Biochemist: The target is a HAD domain-containing protein from Pseudonocardiaceae.

Target sequence: MNTLVFLDIDGVLNPWAAQVCPPGYTEHRWRARKAWLSSAHGPALLALAERVDVELVWASSWAGDANVLAGKAIGLPPLRAVTFAGPHADTGPEWKFAAVGRFAYGRPLVWFDDDFDLRPGARERFLRRRDQPTLLVPVDPAVGLTQEHLDAVAG

Starting nanobody, numbered sequentially along the chain: EVQLVESGGGLVQAGGSLRLSCAASGSTGNTALQRWYRQAPGKQRELVASINFLGLIKYVDSVKGRFTISRDNAENTLYLQMNSLKPEDTAVYYCWDLEVDTSLTTYWGQGTQVTVSS

Co-folded model of the target and the binder:
């Protein structure tokens, strides 16, 4: 497996910015979390992984809950996850880019997220450092991950 | 803003070859997917070939083995080598880019005519 596909949850799998739970999504409630999730996402992501020889990896603030809650709800097996140091690691001047870059060193990547421009200049600095095929795919947090986003990866 | 300009079309006899080029300008270099489409008179535009940012290639069945998509990232140019041309390949050929910046944005070229005479 050469290519990594990084997945955020909030804004990507969970369209938190929608006014109501969108069609095709179900509201999930857990003690510490609430999300709108679609059971169609797991099968679609697994189909992508088979077609394109990619590995799916969590790049979310959900930490262990990514596998136990979100992944299970949408039909994904346990995935590896990027570790963000400390409770605010993704709020520094490099946001998530430093940790994702270390995880993906030497490998092509695709990354679905809704916040690439949260920190000024961080996206551009990250892309300048990348020497492998790199695709940052912005997702509208009011809509969530669509087949169009997945097709951009698969062709 | 991305602009796409096709070239290399023309009139050719059946069995002949043509090489189409699509020069891109204004690209940020974050291109997810590139495609060739074609539209024959009276028909809907149809996919011919695609190549994604990883270099994964797909063809419609009717052109497999005859057409080859390729690109030159240094020159921002997409190519379609068309061999063993048939009259049914006659169409206006368009290049298409899916660019990724703050959103997914598609761009179309203006097209180049390919005419294959029997």
């Amino acid at each position: 497996m050469n290519t990594l596909v990084f997945l955020d949850i909030d804004g990507v799998l969970n369209p938190w910015a929608a006014q109501v739970c969108p069609p095709g999504y179900t509201e999930h409630r857990w003690r510490a979390r609430k999300a709108w999730l679609s059971s169609a996402h797991g099968p679609a992501l697994l189909a992508l992984a088979e077609r394109v020889d990619v590995e799916l990896v969590w790049a979310s603030s959900w930490a262990g809950d990514a596998n136990v809650l979100a992944g299970k709800a949408i039909g994904l097996p346990p995935l590896r996850a990027v570790t963000f140091a400390g409770p605010h690691a993704d709020t520094g001047p490099e946001w998530k880019f430093a940790a994702v870059g270390r995880f993906a060193y030497g490998r092509p990547l695709v990354w679905f997220d809704d916040d690439f421009d949260l920190r000024p200049g961080a996206r551009e600095r990250f892309l300048r450092r990348r020497d492998q095929p790199t695709l940052l795919v912005p997702v509208d947090p009011a809509v969530g991950l669509t087949q169009e986003h997945l097709d951009a990866v698969a062709g | 803003e991305v602009q796409l300009v096709e070239s290399g079309g023309g009139l050719v006899q059946a069995g002949g070859s043509l090489r189409l080029s699509c020069a891109a300008s204004g690209s940020t270099g974050n291109t997810a997917l590139q495609r060739w489409y074609r539209q024959a008179p009276g028909k809907q535009r149809e996919l011919v070939a695609s190549i994604n940012f990883l270099g994964l290639i797909k063809y419609v069945d009717s052109v497999k083995g005859r057409f080859t998509i390729s690109r030159d990232n240094a020159e921002n140019t997409l190519y379609l080598q068309m061999n063993s041309l048939k009259p049914e390949d006659t169409a206006v050929y368009y290049c298409w880019d899916l660019e990724v910046d703050t959103s997914l944005t598609t761009y179309w070229g203006q097209g180049t005519q390919v005419t294959v005479s029997s």

Structural biologist: However plausible they seem, all the structures and binding effects here are computed, not measured.

Biochemist: Does S50D/F53M render the binder less effective at binding the target?

Structural biologist: Yes, predictions make it less effective. In the binder's CDR2, F53 lies against target V110, P133, T134 and L135. Methionine keeps the last three but loses V110, perhaps for want of a broad ring. Binder position 50 only grazes target G155 either way, though its new charge could share the blame.

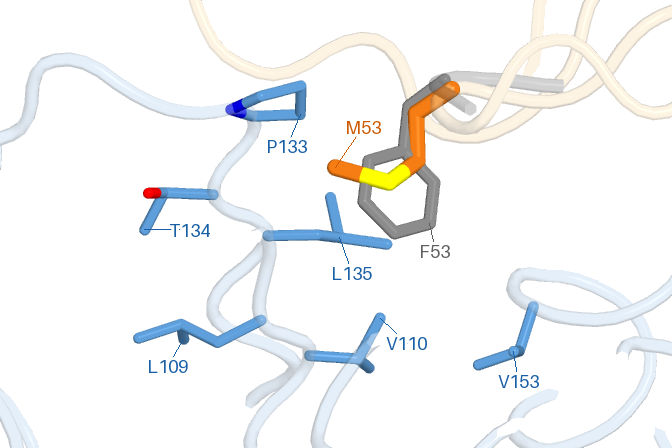
F53M near target V110, P133, T134 and L135, with the old side chain gray, the new one orange and target residues blue. The close-ups each come from a single predicted structure, whose polar contacts are dashed; a bond that most other predictions lack is treated as absent in the text.

Biochemist: What happens to binding if we go with F53L alone?

Structural biologist: Predicted binding gets weaker. Leucine also loses target V110 while holding the other three. It seems being hydrophobic isn't enough: this patch suits phenylalanine's size and flat shape.

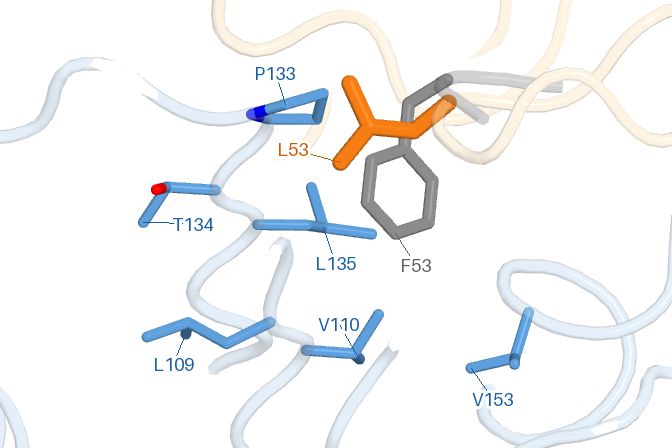
F53L beside target V110, P133, T134 and L135.

Biochemist: How does L54Q/L104K look for binding?

Structural biologist: Very poor; predicted binding deteriorates sharply. The binder's L54 rests on target T3 and P108, and its L104, in CDR3, on target V137, E148 and H149. The variant can't be placed reliably, so its contacts are unknown. Making two greasy anchors polar is a plausible cause.

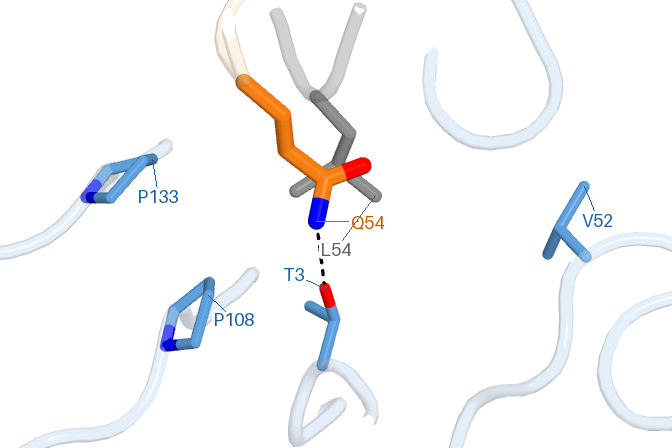
L54Q with target T3, V52, P108 and P133.

Biochemist: Is F53Y/L54Y/V100G likely to be harmful to binding?

Structural biologist: Yes, likely very harmful. Binder Y53 keeps target V110 and L135 but trades P133 and T134 for V153, while binder Y54 exchanges target T3 for P133. In CDR3, glycine gives up V100's packing on target L135 and P138. Crowding in CDR2 and a gap under CDR3 could both contribute.

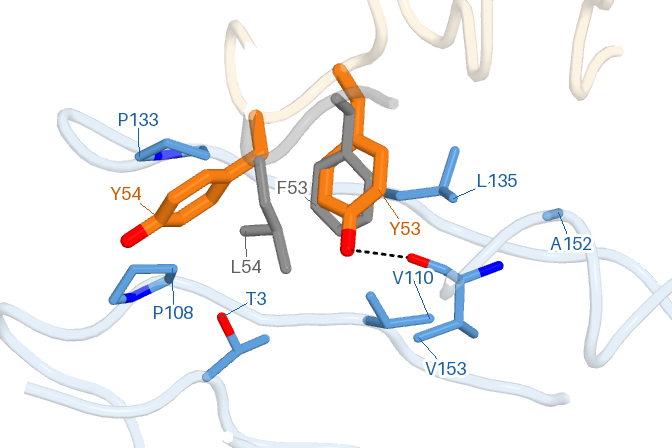
F53Y and L54Y among target P108, V110, P133, L135 and V153.

Biochemist: Should T31V/F53L be considered a gain-of-binding variant?

Structural biologist: No, it's predicted to lose a great deal. Binder L53 again misses target V110. The drop exceeds that of F53L alone, which implicates T31V in CDR1, but the contacts don't say why: threonine and valine both just brush target L135.

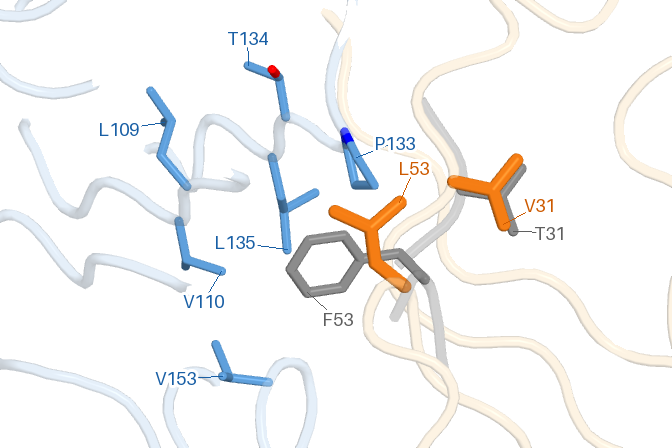
F53L and T31V near target V110, P133 and L135.

Biochemist: What happens to binding in the T102Y variant?

Structural biologist: It likely goes up. The binder's T102, in CDR3, hardly reaches target D117 and P138. Tyrosine packs against both and hydrogen-bonds to D117, so a longer side chain with a polar tip appears to suit this spot. Binder N30 also gains a hydrogen bond to the target's L136 backbone, though two CDR2 contacts fade. This becomes the current lead.

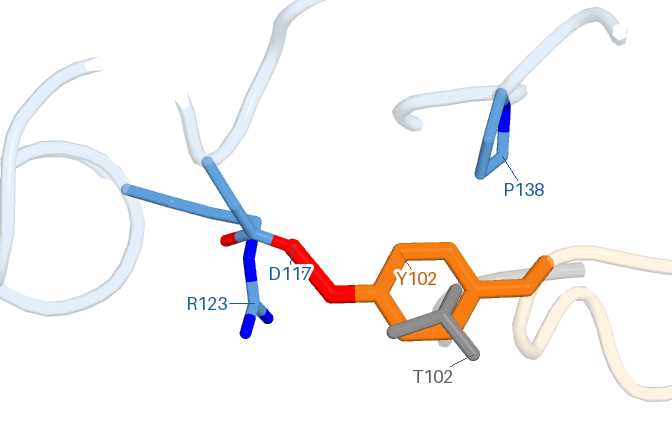
T102Y with target D117, R123 and P138.

Biochemist: On that background, does F53I/Y102G render the binder less effective?

Structural biologist: Yes, less effective in the model. Of the binder phenylalanine's partners, target V110, P133 and L135, isoleucine retains only L135. Glycine loses the bond to target D117 and most contact with P138. Either loss could matter.

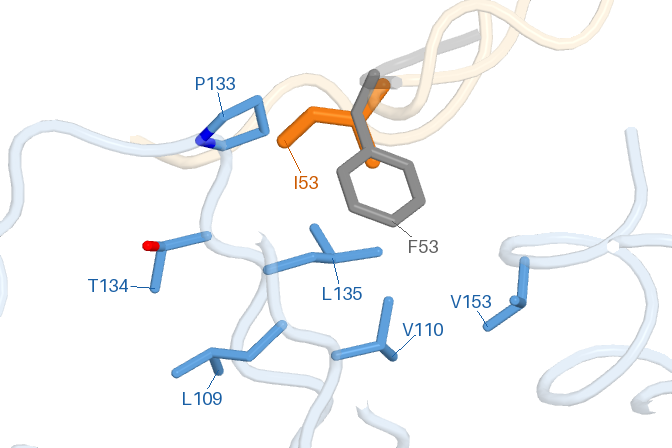
F53I beside target V110, P133 and L135.

Biochemist: What happens if we go with N30R/S50Q/L54H?

Structural biologist: Binding is expected to weaken, despite new hydrogen bonds from binder Q50 and H54 to the target backbone at G155 and V153. Histidine leaves leucine's place on target P108, arginine drops N30's bond to target L136, and binder Y102 loses its bond to target D117. The new polar contacts apparently don't repay what is disturbed.

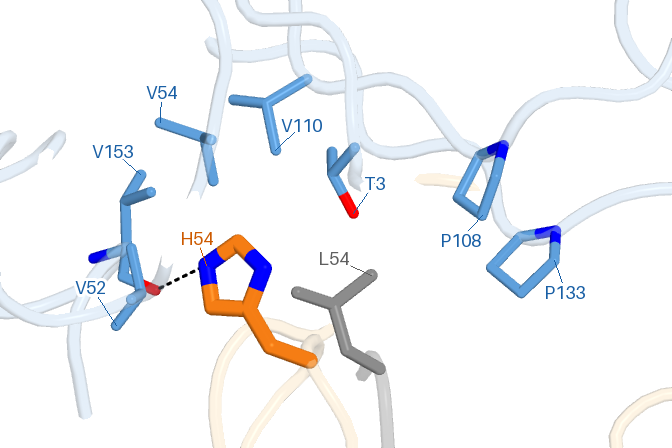
L54H among target T3, V52, P108 and V153.

Biochemist: How does L98W/Y102F/L104V look?

Structural biologist: Poor; computed binding falls steeply. Binder W98 extends leucine's contact with target A152 to E148 and D151. But binder F102, lacking the hydroxyl, has no lasting contact, and the shorter V104 keeps target H149 while losing E148 and A152. Added bulk at one position doesn't seem to offset losses at the others.

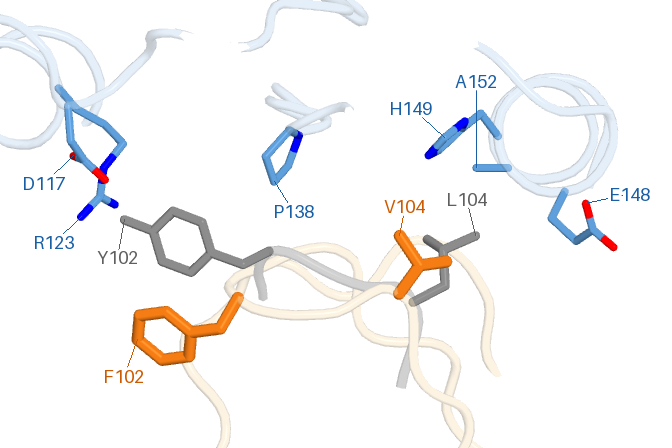
L104V and Y102F with target D117, P138, E148, H149 and A152.

Biochemist: Is L56K/D101G/Y102I likely to be harmful?

Structural biologist: No, likely beneficial, and the contacts don't explain it. Binder K56 loses leucine's faint touch on target V52, I102 forfeits the bond to target D117, and both I102 and G101 merely skim target P138. Binder D101 formed a salt bridge with target R123 at the start, but has no stable partner in the design being edited. Glycine might relax the loop or remove an idle charge, though no swap is isolated. All three enter the current lead.

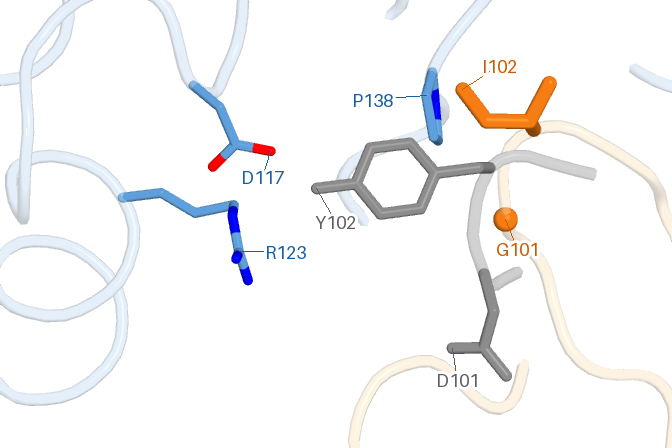
Y102I and D101G near target D117, R123 and P138.

Biochemist: Should A32P/L33S/F53G be considered a gain-of-binding variant?

Structural biologist: No, the predicted loss is large, and no trustworthy bound arrangement emerges. In the current lead, binder A32 sits on target L135, L33 on target G155, and F53 on target V110, P133 and L135. The swaps strip away two hydrophobic side chains, and proline may distort CDR1.

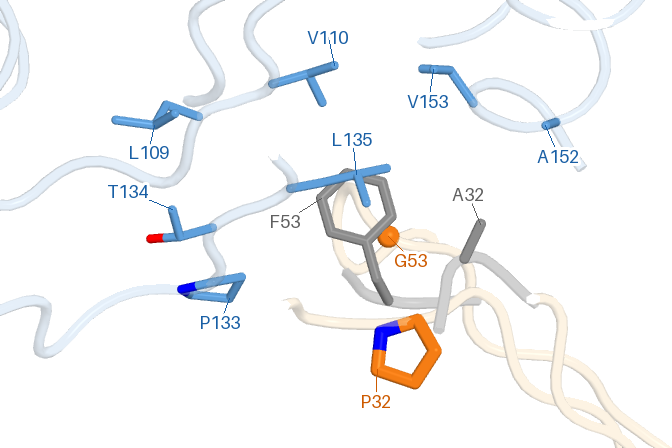
F53G and A32P with target V110, P133 and L135.

Biochemist: What happens in the F53V/V100L variant?

Structural biologist: Binding likely goes far down. Binder L100 adds target L135 and A152 to valine's contact with V137, but binder V53 holds only L135, losing V110 and P133. Binder N30, L54 and L104 each lose a contact too. The missing ring is a reasonable suspect, although the larger leucine may also displace its neighbors.

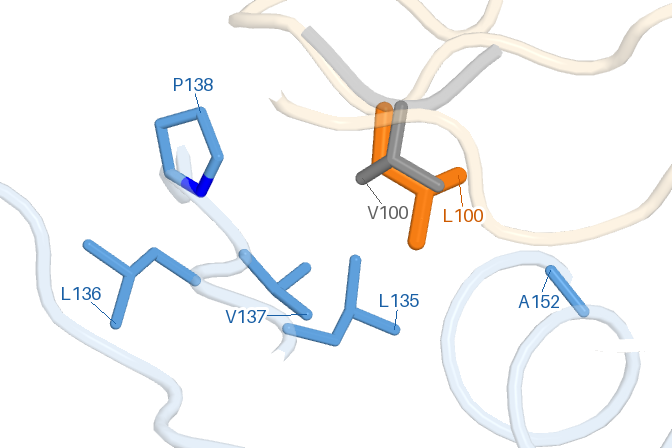
V100L beside target L135, V137 and A152.

Biochemist: Does T28Q/I102Y render the binder less effective?

Structural biologist: No, it's predicted to be more effective. In CDR1, binder T28 has no consistent partner, whereas Q28 packs on target R123 and makes a hydrogen bond with it involving backbone. Binder Y102 goes beyond isoleucine's light touch, lying along target P138, V139 and D140 and bonding backbone to backbone with P138, so its role differs from before. Binder G29 takes over from N30 in bonding to target L136. Either swap could drive the gain, and both join the current lead.

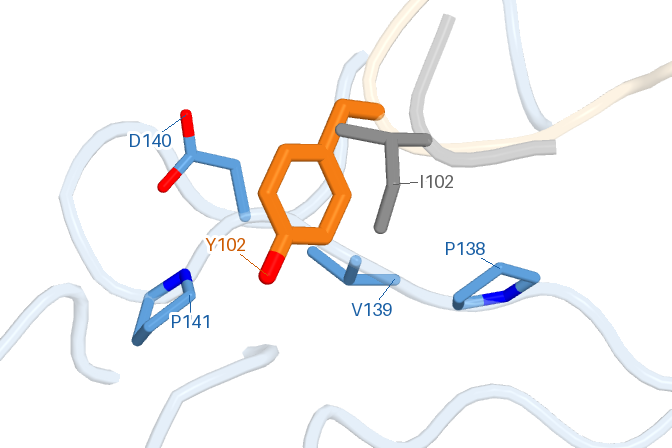
I102Y along target P138, V139, D140 and P141.

Biochemist: What happens if we go with L54P?

Structural biologist: Modelled binding gets weaker. The binder's leucine covers target P108 and P133, while proline only grazes T3 and P133. Binder F53 picks up contacts, but proline's short reach and rigid backbone probably cost more.

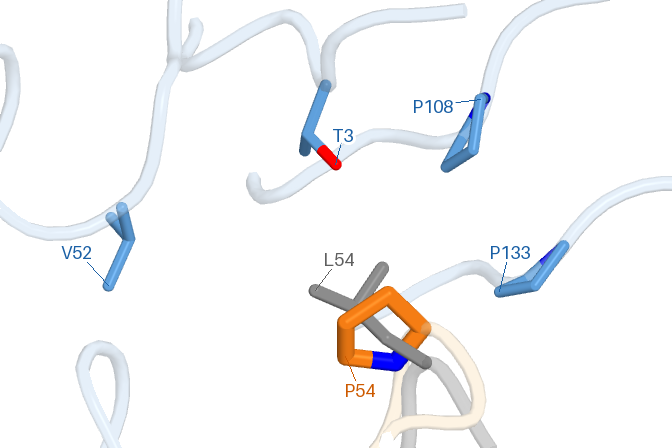
L54P with target T3, P108 and P133.

Biochemist: How does N30T look?

Structural biologist: Very poor; predicted binding drops heavily. Binder N30 only lightly touches target L135, L136 and P138. Threonine packs on L135, but the binder shifts, losing the G29 bond to target L136, Q28's packing on target R123 and V100's on target H149. New contacts form elsewhere, yet asparagine may be needed to keep CDR1 in shape.

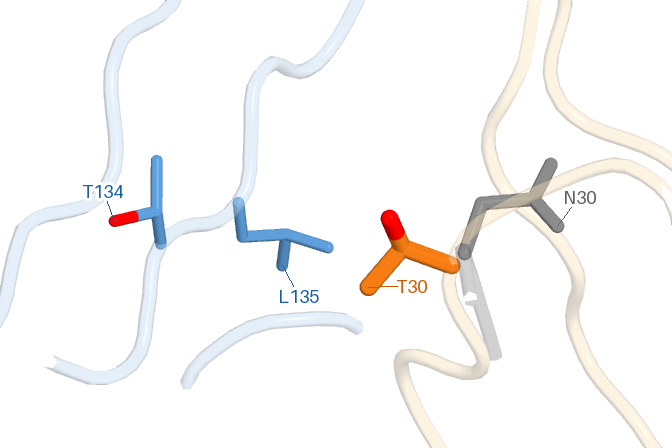
N30T near target T134 and L135, with the old binder laid onto the new pose.

Biochemist: Which candidate comes out best overall?

Structural biologist: The one carrying T28Q/L56K/D101G/T102Y relative to the start. Its predicted binding is far better, and its interface is modelled with confidence.

Final sequence: EVQLVESGGGLVQAGGSLRLSCAASGSQGNTALQRWYRQAPGKQRELVASINFLGKIKYVDSVKGRFTISRDNAENTLYLQMNSLKPEDTAVYYCWDLEVGYSLTTYWGQGTQVTVSS

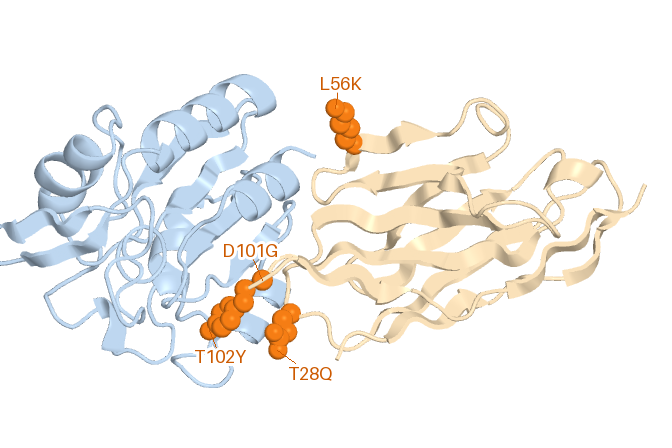
The final complex, with the target pale blue, the binder pale orange and side chains that differ from the start as orange spheres.

Biochemist: So what does this target want from a binder?

Structural biologist: The predictions favor hydrophobic anchors combined with backbone hydrogen bonds. In CDR2, they favor F53's ring on target V110 and L135, and L54's nonpolar side chain on target P108 and P133. In CDR3, they favor medium-sized aliphatic residues, V100 and L104, against the target helix bearing E148, H149 and A152. Between those two, G101 bonds to target H149 and Y102 offers a broad ring along target P138 to D140. In CDR1, they favor Q28 at target R123, G29 bonded to target L136 and a small A32 on target L135, with N30 and T31 left alone.

They disfavor leucine at binder position 53, proline at 54 and threonine at 30, each unfavorable alone. Other replacements for F53, and polar residues at 54 or 104, also fare badly, though only in combinations. Extra contacts seem to be of little use when they unseat the existing ones.